# Side-chain swaps in a minibinder for endonuclease V

The target is endonuclease V from Mycobacteriales.

Target sequence: MDSAYDESGAVVAAVVVLDLDTMATVDTAVARGTTRFPYVPGLLAFRELPTTLAALERLETTPDLLVCDGQGIAHPRRFGLACHLGVLTGLPSIGVAKTVWGRCDEPDAARGSVSDITVDGEVVGRALRTQPGIKPVYVSVGHRISLDTACAQVLALAPKYRQPETTRRADHLCRTLLRDSVSRG

Starting binder: LNFHFSGDLSEEQAKEILRRLDEYIAKLKAGMRKNDEAIAAGIFTREVRKEFAKENIAVYREFLAFLQSQ

Structure prediction before any mutation:
């Protein structure tokens, strides 16, 4: 899943459901909303959370696992976007972030290589090399999944590109919908 | 400010919003412990999962209504 914003505060959220065995898209849903909250540190997730939940409610299928573009427990409050979504839906969830929050060494260049992300001696996630020699993604648990399983699932979802296919397909849908909305105005 | 909503946000309002955010997160974490107890007891069915999600949605909606009243 993913979301996008424009300068007016319009939000588009897209959810793409894949069958992990086939990598086929089996369902999609989108929702539009508005976020007009001021920037307050800690409220960032609430800019997209209502619209993302609305998109999830529009699915015809029930996914087994949420793969979220954002942090899970690798977060200052140990409660990032993936945690909110997992708890509010009751579904297992994974946060896959583009940048690290915490301390980690660079993982080895080979696909599947990992390094622990630590904060105050606690492991909060892993840097995961999804593609050889390409910048890793940063995986943390959202809800009801082990970190080992989360990394295995993300790796399986990223056979060709840095980002998992769930994120890539949702991002494409979000950007297309947001661009169309701007061009109409 | 670059944002549009009713009224300016004072330092006191921002502190209260963050306090309420922390309460909201604490309530969700308490719900997670109840989920863990249900799993350990072997009663975490699809129906039980849906009921916990409903309770958590109610907590979320209360906090969202608070934000909208600011």
């Amino acid at each position: 899943m993913d979301s996008a914003y424009d300068e007016s505060g319009a939000v588009v959220a897209a959810v793409v459901v894949l069958d992990l065995d086939t990598m086929a898209t089996v369902d999609t849903a989108v929702a539009r909303g508005t976020t007009r909250f001021p920037y307050v540190p800690g409220l960032l997730a609430f800019r997209e959370l209502p619209t993302t939940l609305a998109a999830l409610e529009r699915l015809e299928t029930t996914p087994d696992l949420l793969v979220c573009d954002g942090q899970g427990i690798a977060h200052p409050r140990r409660f990032g976007l993936a945690c909110h979504l997992g708890v509010l839906t009751g579904l297992p969830s994974i946060g896959v972030a583009k940048t690290v929050w915490g301390r980690c060494d660079e993982p080895d260049a080979a696909r599947g290589s990992v390094s622990d992300i630590t904060v105050d001696g606690e492991v909060v996630g892993r840097a995961l090399r999804t593609q050889p020699g390409i910048k890793p993604v940063y995986v943390s648990v959202g809800h009801r999944i082990s970190l080992d399983t989360a990394c295995a699932q993300v790796l399986a979802l990223a056979p060709k590109y840095r980002q998992p296919e769930t994120t890539r397909r949702a991002d494409h849908l979000c950007r297309t919908l947001l661009r169309d909305s701007v061009s109409r105005g | 400010l670059n944002f549009h909503f009713s009224g300016d946000l004072s330092e006191e309002q921002a502190k209260e919003i963050l306090r309420r955010l922390d309460e909201y997160i604490a309530k969700l974490k308490a719900g997670m412990r109840k989920n863990d107890e249900a799993i350990a007891a072997g009663i975490f069915t699809r129906e039980v999962r849906k009921e916990f999600a409903k309770e958590n949605i109610a907590v979320y909606r209360e906090f969202l209504a608070f934000l909208q009243s600011q």

Every structure here is a computed model, and every binding outcome is a prediction from those models rather than a measurement.

## Binder loops and the helical face

The first variant, F44W, performs about as well as the starting design in silico. Binder Phe44, in a loop, rests against target Arg144, which the larger tryptophan only grazes. Binder Leu64 picks up target Phe37 without evident benefit, so the starting binder remains the working design.

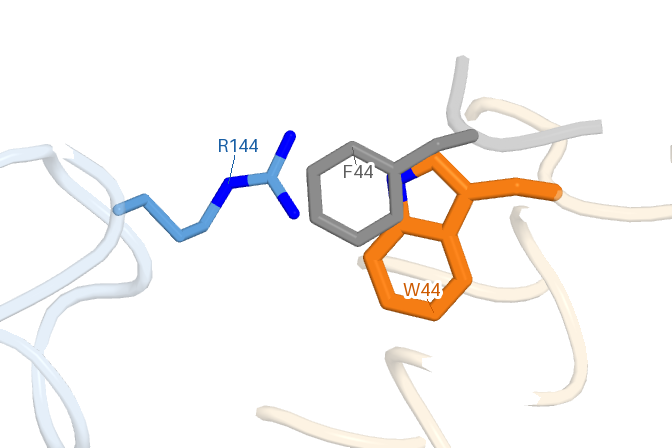
F44W beside target Arg144, with the old side chain in gray, the new one in orange and the target in blue. Here and below, any dashes link polar atoms that lie close in one sampled model; the text follows the consensus of the predictions, so the two can differ.

F5L leaves predicted stability essentially unchanged and is not kept. The binder's loop residue Phe5 lies against target Pro38, whereas leucine just brushes neighboring Phe37. This ring contact appears dispensable.

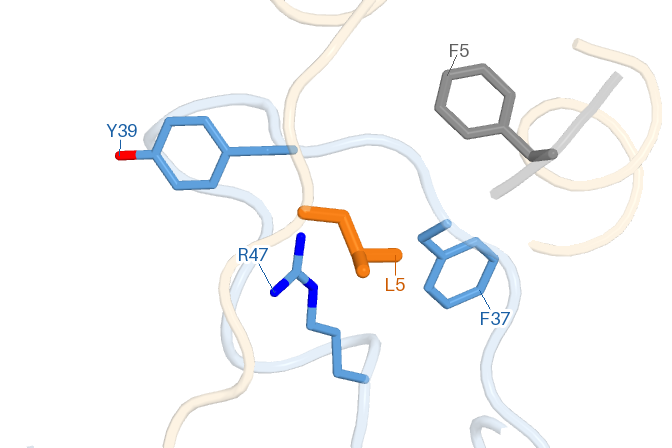
F5L with target Phe37, Tyr39 and Arg47, the old binder superimposed on the new pose.

F5L+L28W is predicted to destabilize the complex severely and is dropped. Binder Leu28, in helix 1, normally nestles among target Phe79, Val87 and Leu88, but this variant cannot be placed reliably on the target. Since F5L alone is neutral, tryptophan is the likely cause, perhaps because it is too bulky for that hydrophobic patch.

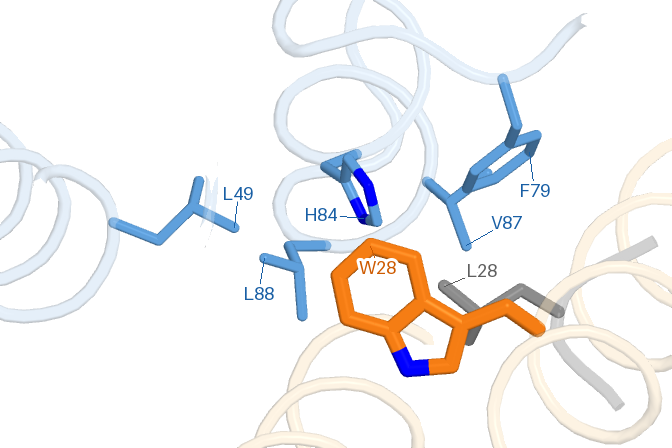
L28W among target Leu49, Phe79, His84, Val87 and Leu88.

Y24F+I57L underperforms the working design in silico. Removing the hydroxyl from binder Tyr24, in helix 1, preserves contact with target Phe46 but forfeits the hydrogen bond and packing with target His84. In helix 2, leucine scarcely reaches target Leu88, where binder Ile57 sits snugly. Binder Tyr60 now hydrogen-bonds to that histidine and leaves target Leu49 and Leu53. Either swap could be responsible, and neither is kept.

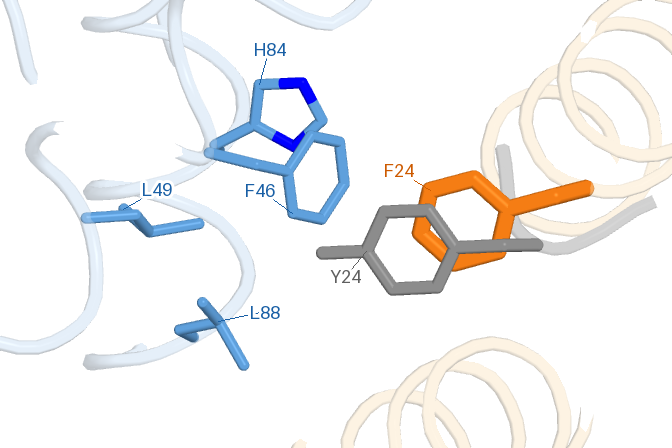
Y24F with target Phe46, Leu49, His84 and Leu88.

I57M is predicted to stabilize the complex and enters the working design. Methionine meets target Leu88 just as isoleucine does, so the contacts do not explain the gain. Its flexible, unbranched chain may settle more comfortably against the target helix.

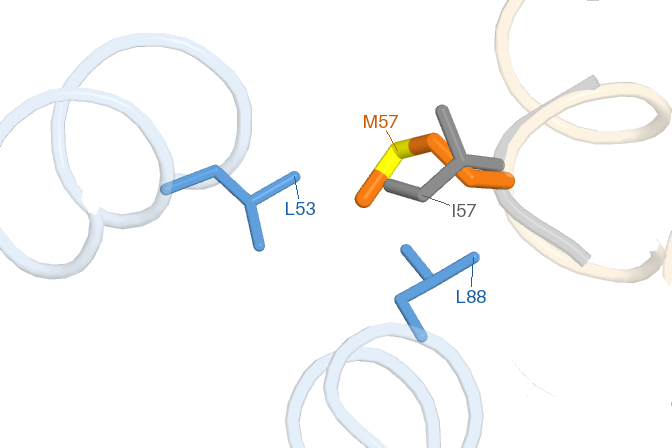
I57M near target Leu53 and Leu88.

## Around target Arg77 and His143

In silico, L18R outperforms the working design, and it is carried forward. The swap in helix 1 trades packing against target Val40 for a positive charge near target Arg77, ordinarily an unfavorable arrangement. Farther along the helix, however, binder Met32 and Asn35 gain contact with target His143, and binder Ile39 with target Arg144. The benefit may come from these distant changes.

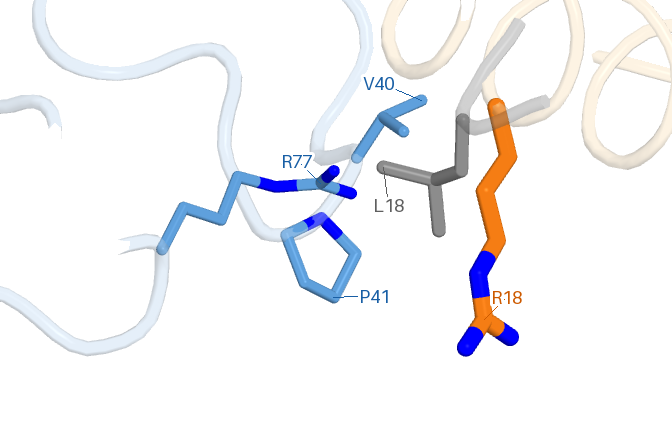
L18R alongside target Val40, Pro41 and Arg77.

K29R+F63Y makes no appreciable difference to predicted stability. Binder Arg29, like lysine, hydrogen-bonds to the backbone of target Arg77 and leans on target Phe79. In helix 2, binder Tyr63 covers target Leu43 and Phe46 as phenylalanine does. Both swaps conserve the existing chemistry, and neither is adopted.

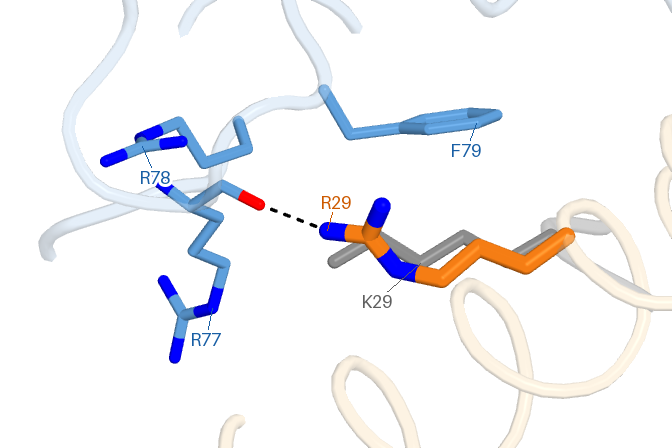
K29R with target Arg77, Arg78 and Phe79.

D36I+I39V is predicted to stabilize the complex, so both swaps join the working design. Late in helix 1, binder Asp36 hardly reaches target His143, while isoleucine packs against it. Binder Val39 retains the contact with target Arg144, and binder Phe3 gains one with target Phe37. Removing a charge that is costly to bury may help, but the two swaps cannot be credited separately.

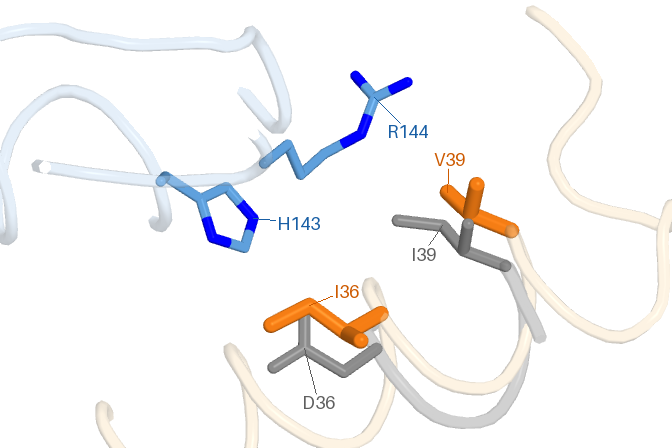
D36I and I39V next to target His143 and Arg144.

I25P underperforms in silico and is discarded. Binder Ile25 spans target Arg77 and Phe79, but proline holds only the latter. Binder Phe3, Leu28 and Phe63 also lose target Phe37, Leu88 and Leu43, respectively. Proline lacks a backbone amide hydrogen and may distort helix 1, which would account for the scattered losses.

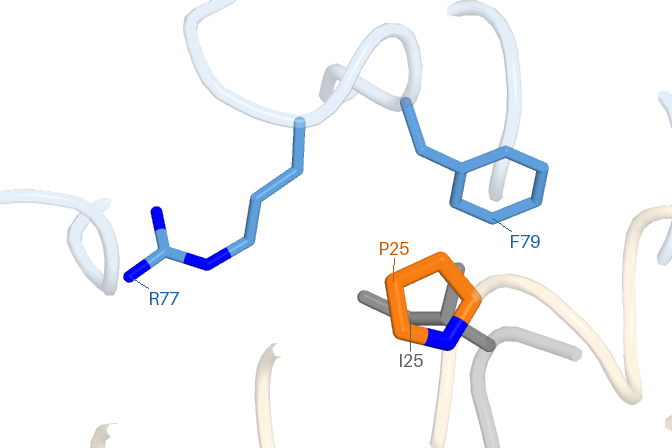
I25P beside target Arg77 and Phe79.

## The target loops bearing Pro38 and Arg144

F5I+G31R is level with the working design in silico and is not retained. Binder Ile5 gives up target Pro38 and finds no lasting partner. At binder position 31, in helix 1, arginine only skims target Val87, as glycine does. Some packing disappears elsewhere, including that of binder Phe3 on target Phe37, at no evident cost.

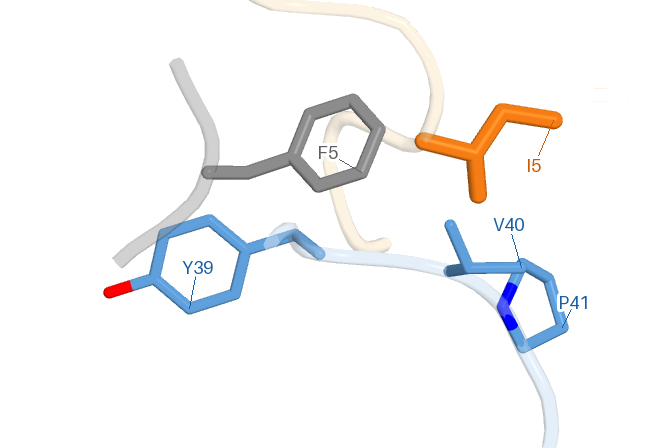
F5I with target Tyr39, Val40 and Pro41, the old binder overlaid on the new pose.

With L9F+I36Q, predicted stability holds steady, and the working design stands. Binder Leu9, in a loop, touches target Pro38, while phenylalanine makes no consistent contact. Binder Gln36 is left at the fringe of target His143. This suggests that isoleucine's packing there is not essential and that an uncharged polar residue can serve.

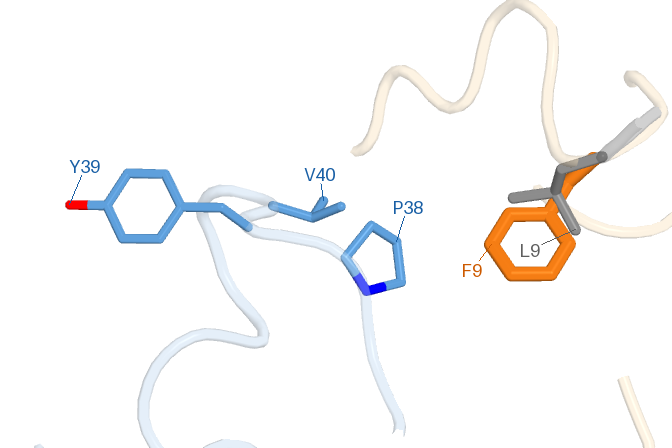
L9F near target Pro38, Tyr39 and Val40.

F44E+F63S is predicted to destabilize the complex and is set aside. Binder Glu44 replaces packing on target Arg144 with a salt bridge, but binder Arg49 also comes close to that positive charge. Binder Ser63 keeps target Phe46 and loses Leu43, while binder Asn35 and Ile36 loosen their hold on target His143. Losing either aromatic ring could outweigh the new charge pair.

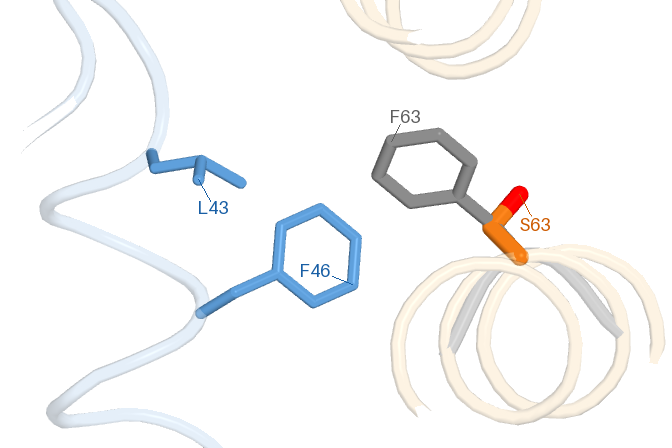
F63S with target Leu43 and Phe46.

N35Y underperforms by a wide margin in silico and is rejected. Binder Asn35, in helix 1, both hydrogen-bonds to and packs against target His143. Tyrosine transfers these interactions to target Arg144. Binder Met32 and Ile36 lose the histidine too, Met32 leaves target Cys83, and binder Arg49 approaches the like-charged target Arg144. The large ring probably disrupts a cluster that accommodates a compact amide.

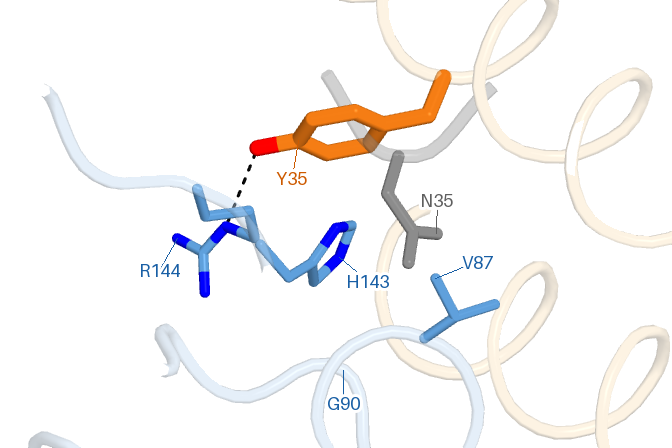
N35Y among target Val87, Gly90, His143 and Arg144.

## The binder's amino terminus and helix 2

N2K is neutral in silico and is not carried forward. Neither side chain engages the target persistently from this loop position. Binder Asn56 loses its hydrogen bond to the backbone of target Val87, apparently without penalty.

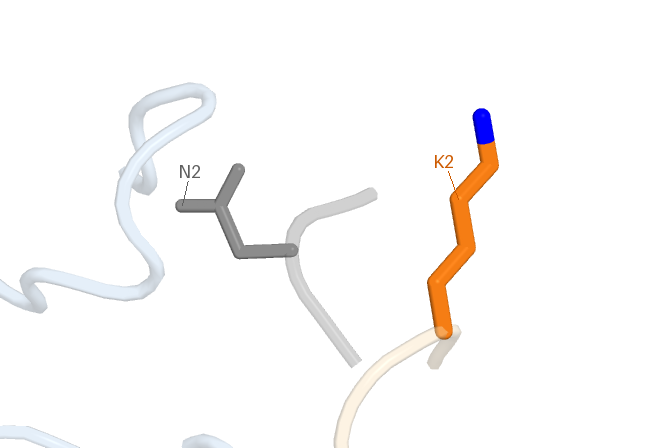
N2K with the old binder superimposed on the new pose and no target residue near enough to draw.

The variant D22Q+Y60V is predicted to destabilize the complex, and neither swap is kept. Glutamine in helix 1 removes the salt bridge between binder Asp22 and target Arg77. In helix 2, binder Tyr60 stretches across target Phe46, Leu49, Leu53 and Leu88, of which valine reaches only the last. The lost charge pair, the reduced hydrophobic coverage or both may explain the decline.

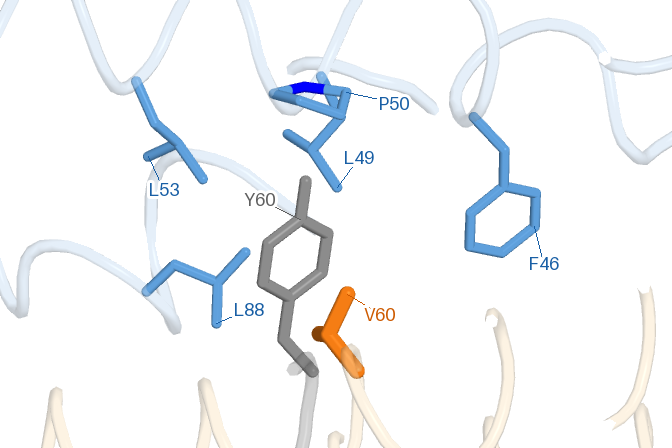
Y60V with target Phe46, Leu49, Pro50, Leu53 and Leu88.

L64V roughly matches the working design in silico and is not adopted. Binder Leu64, in helix 2, contacts target Pro50, whereas valine meets target Phe37, which binder Phe3 releases. One hydrophobic contact seems to substitute for another.

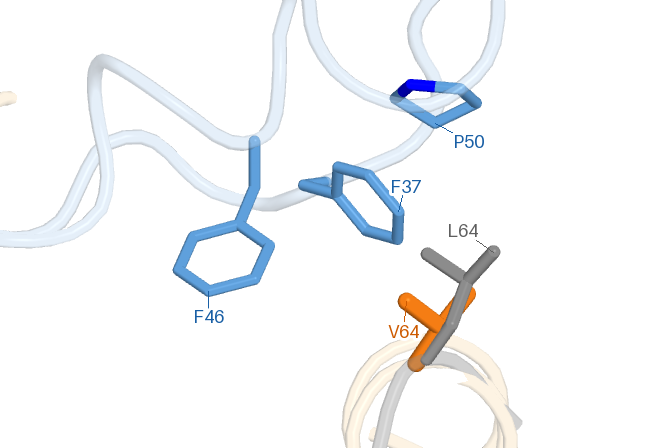
L64V near target Phe37, Phe46 and Pro50.

## The whole interface

The best design carries L18R+D36I+I39V+I57M and far outperforms the starting binder in silico, with a confidently modeled interface.

Final binder: LNFHFSGDLSEEQAKEIRRRLDEYIAKLKAGMRKNIEAVAAGIFTREVRKEFAKENMAVYREFLAFLQSQ

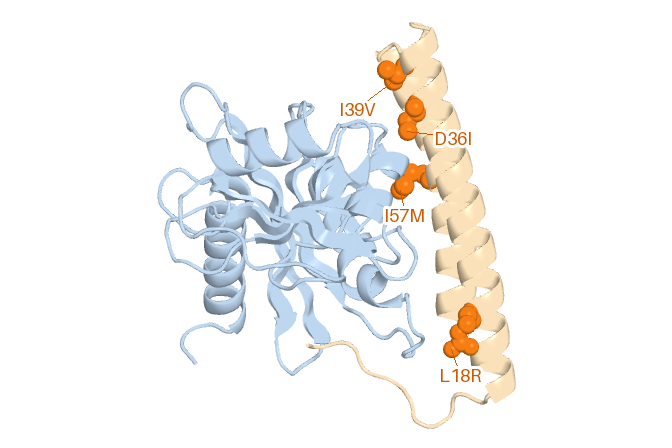
The final complex, with the target in pale blue, the binder in pale orange and side chains that differ from the start as orange spheres.

The predictions favor a hydrophobic helical face over target Leu43, Phe46, Leu53, Phe79, Val87 and Leu88. On the binder, that means aliphatic Ile25 and Leu28, flexible Met57, and aromatic rings at 24, 60 and 63. The polar anchors are binder Asp22, Tyr24 and Asn35, paired with target Arg77, His84 and His143, respectively. Support for binder positions 22, 24, 60 and 63 comes only from combined swaps.

The models also favor binder Arg18 despite its like-charged neighbor, and an uncharged residue at 36 together with Val39, facing target His143 and Arg144. Binder positions 2, 5, 9, 29, 31 and 64 tolerate the swaps tried. The predictions argue against bulky rings at 28 or 35, proline at 25, and combinations that shrink the aromatic side chains of helix 2.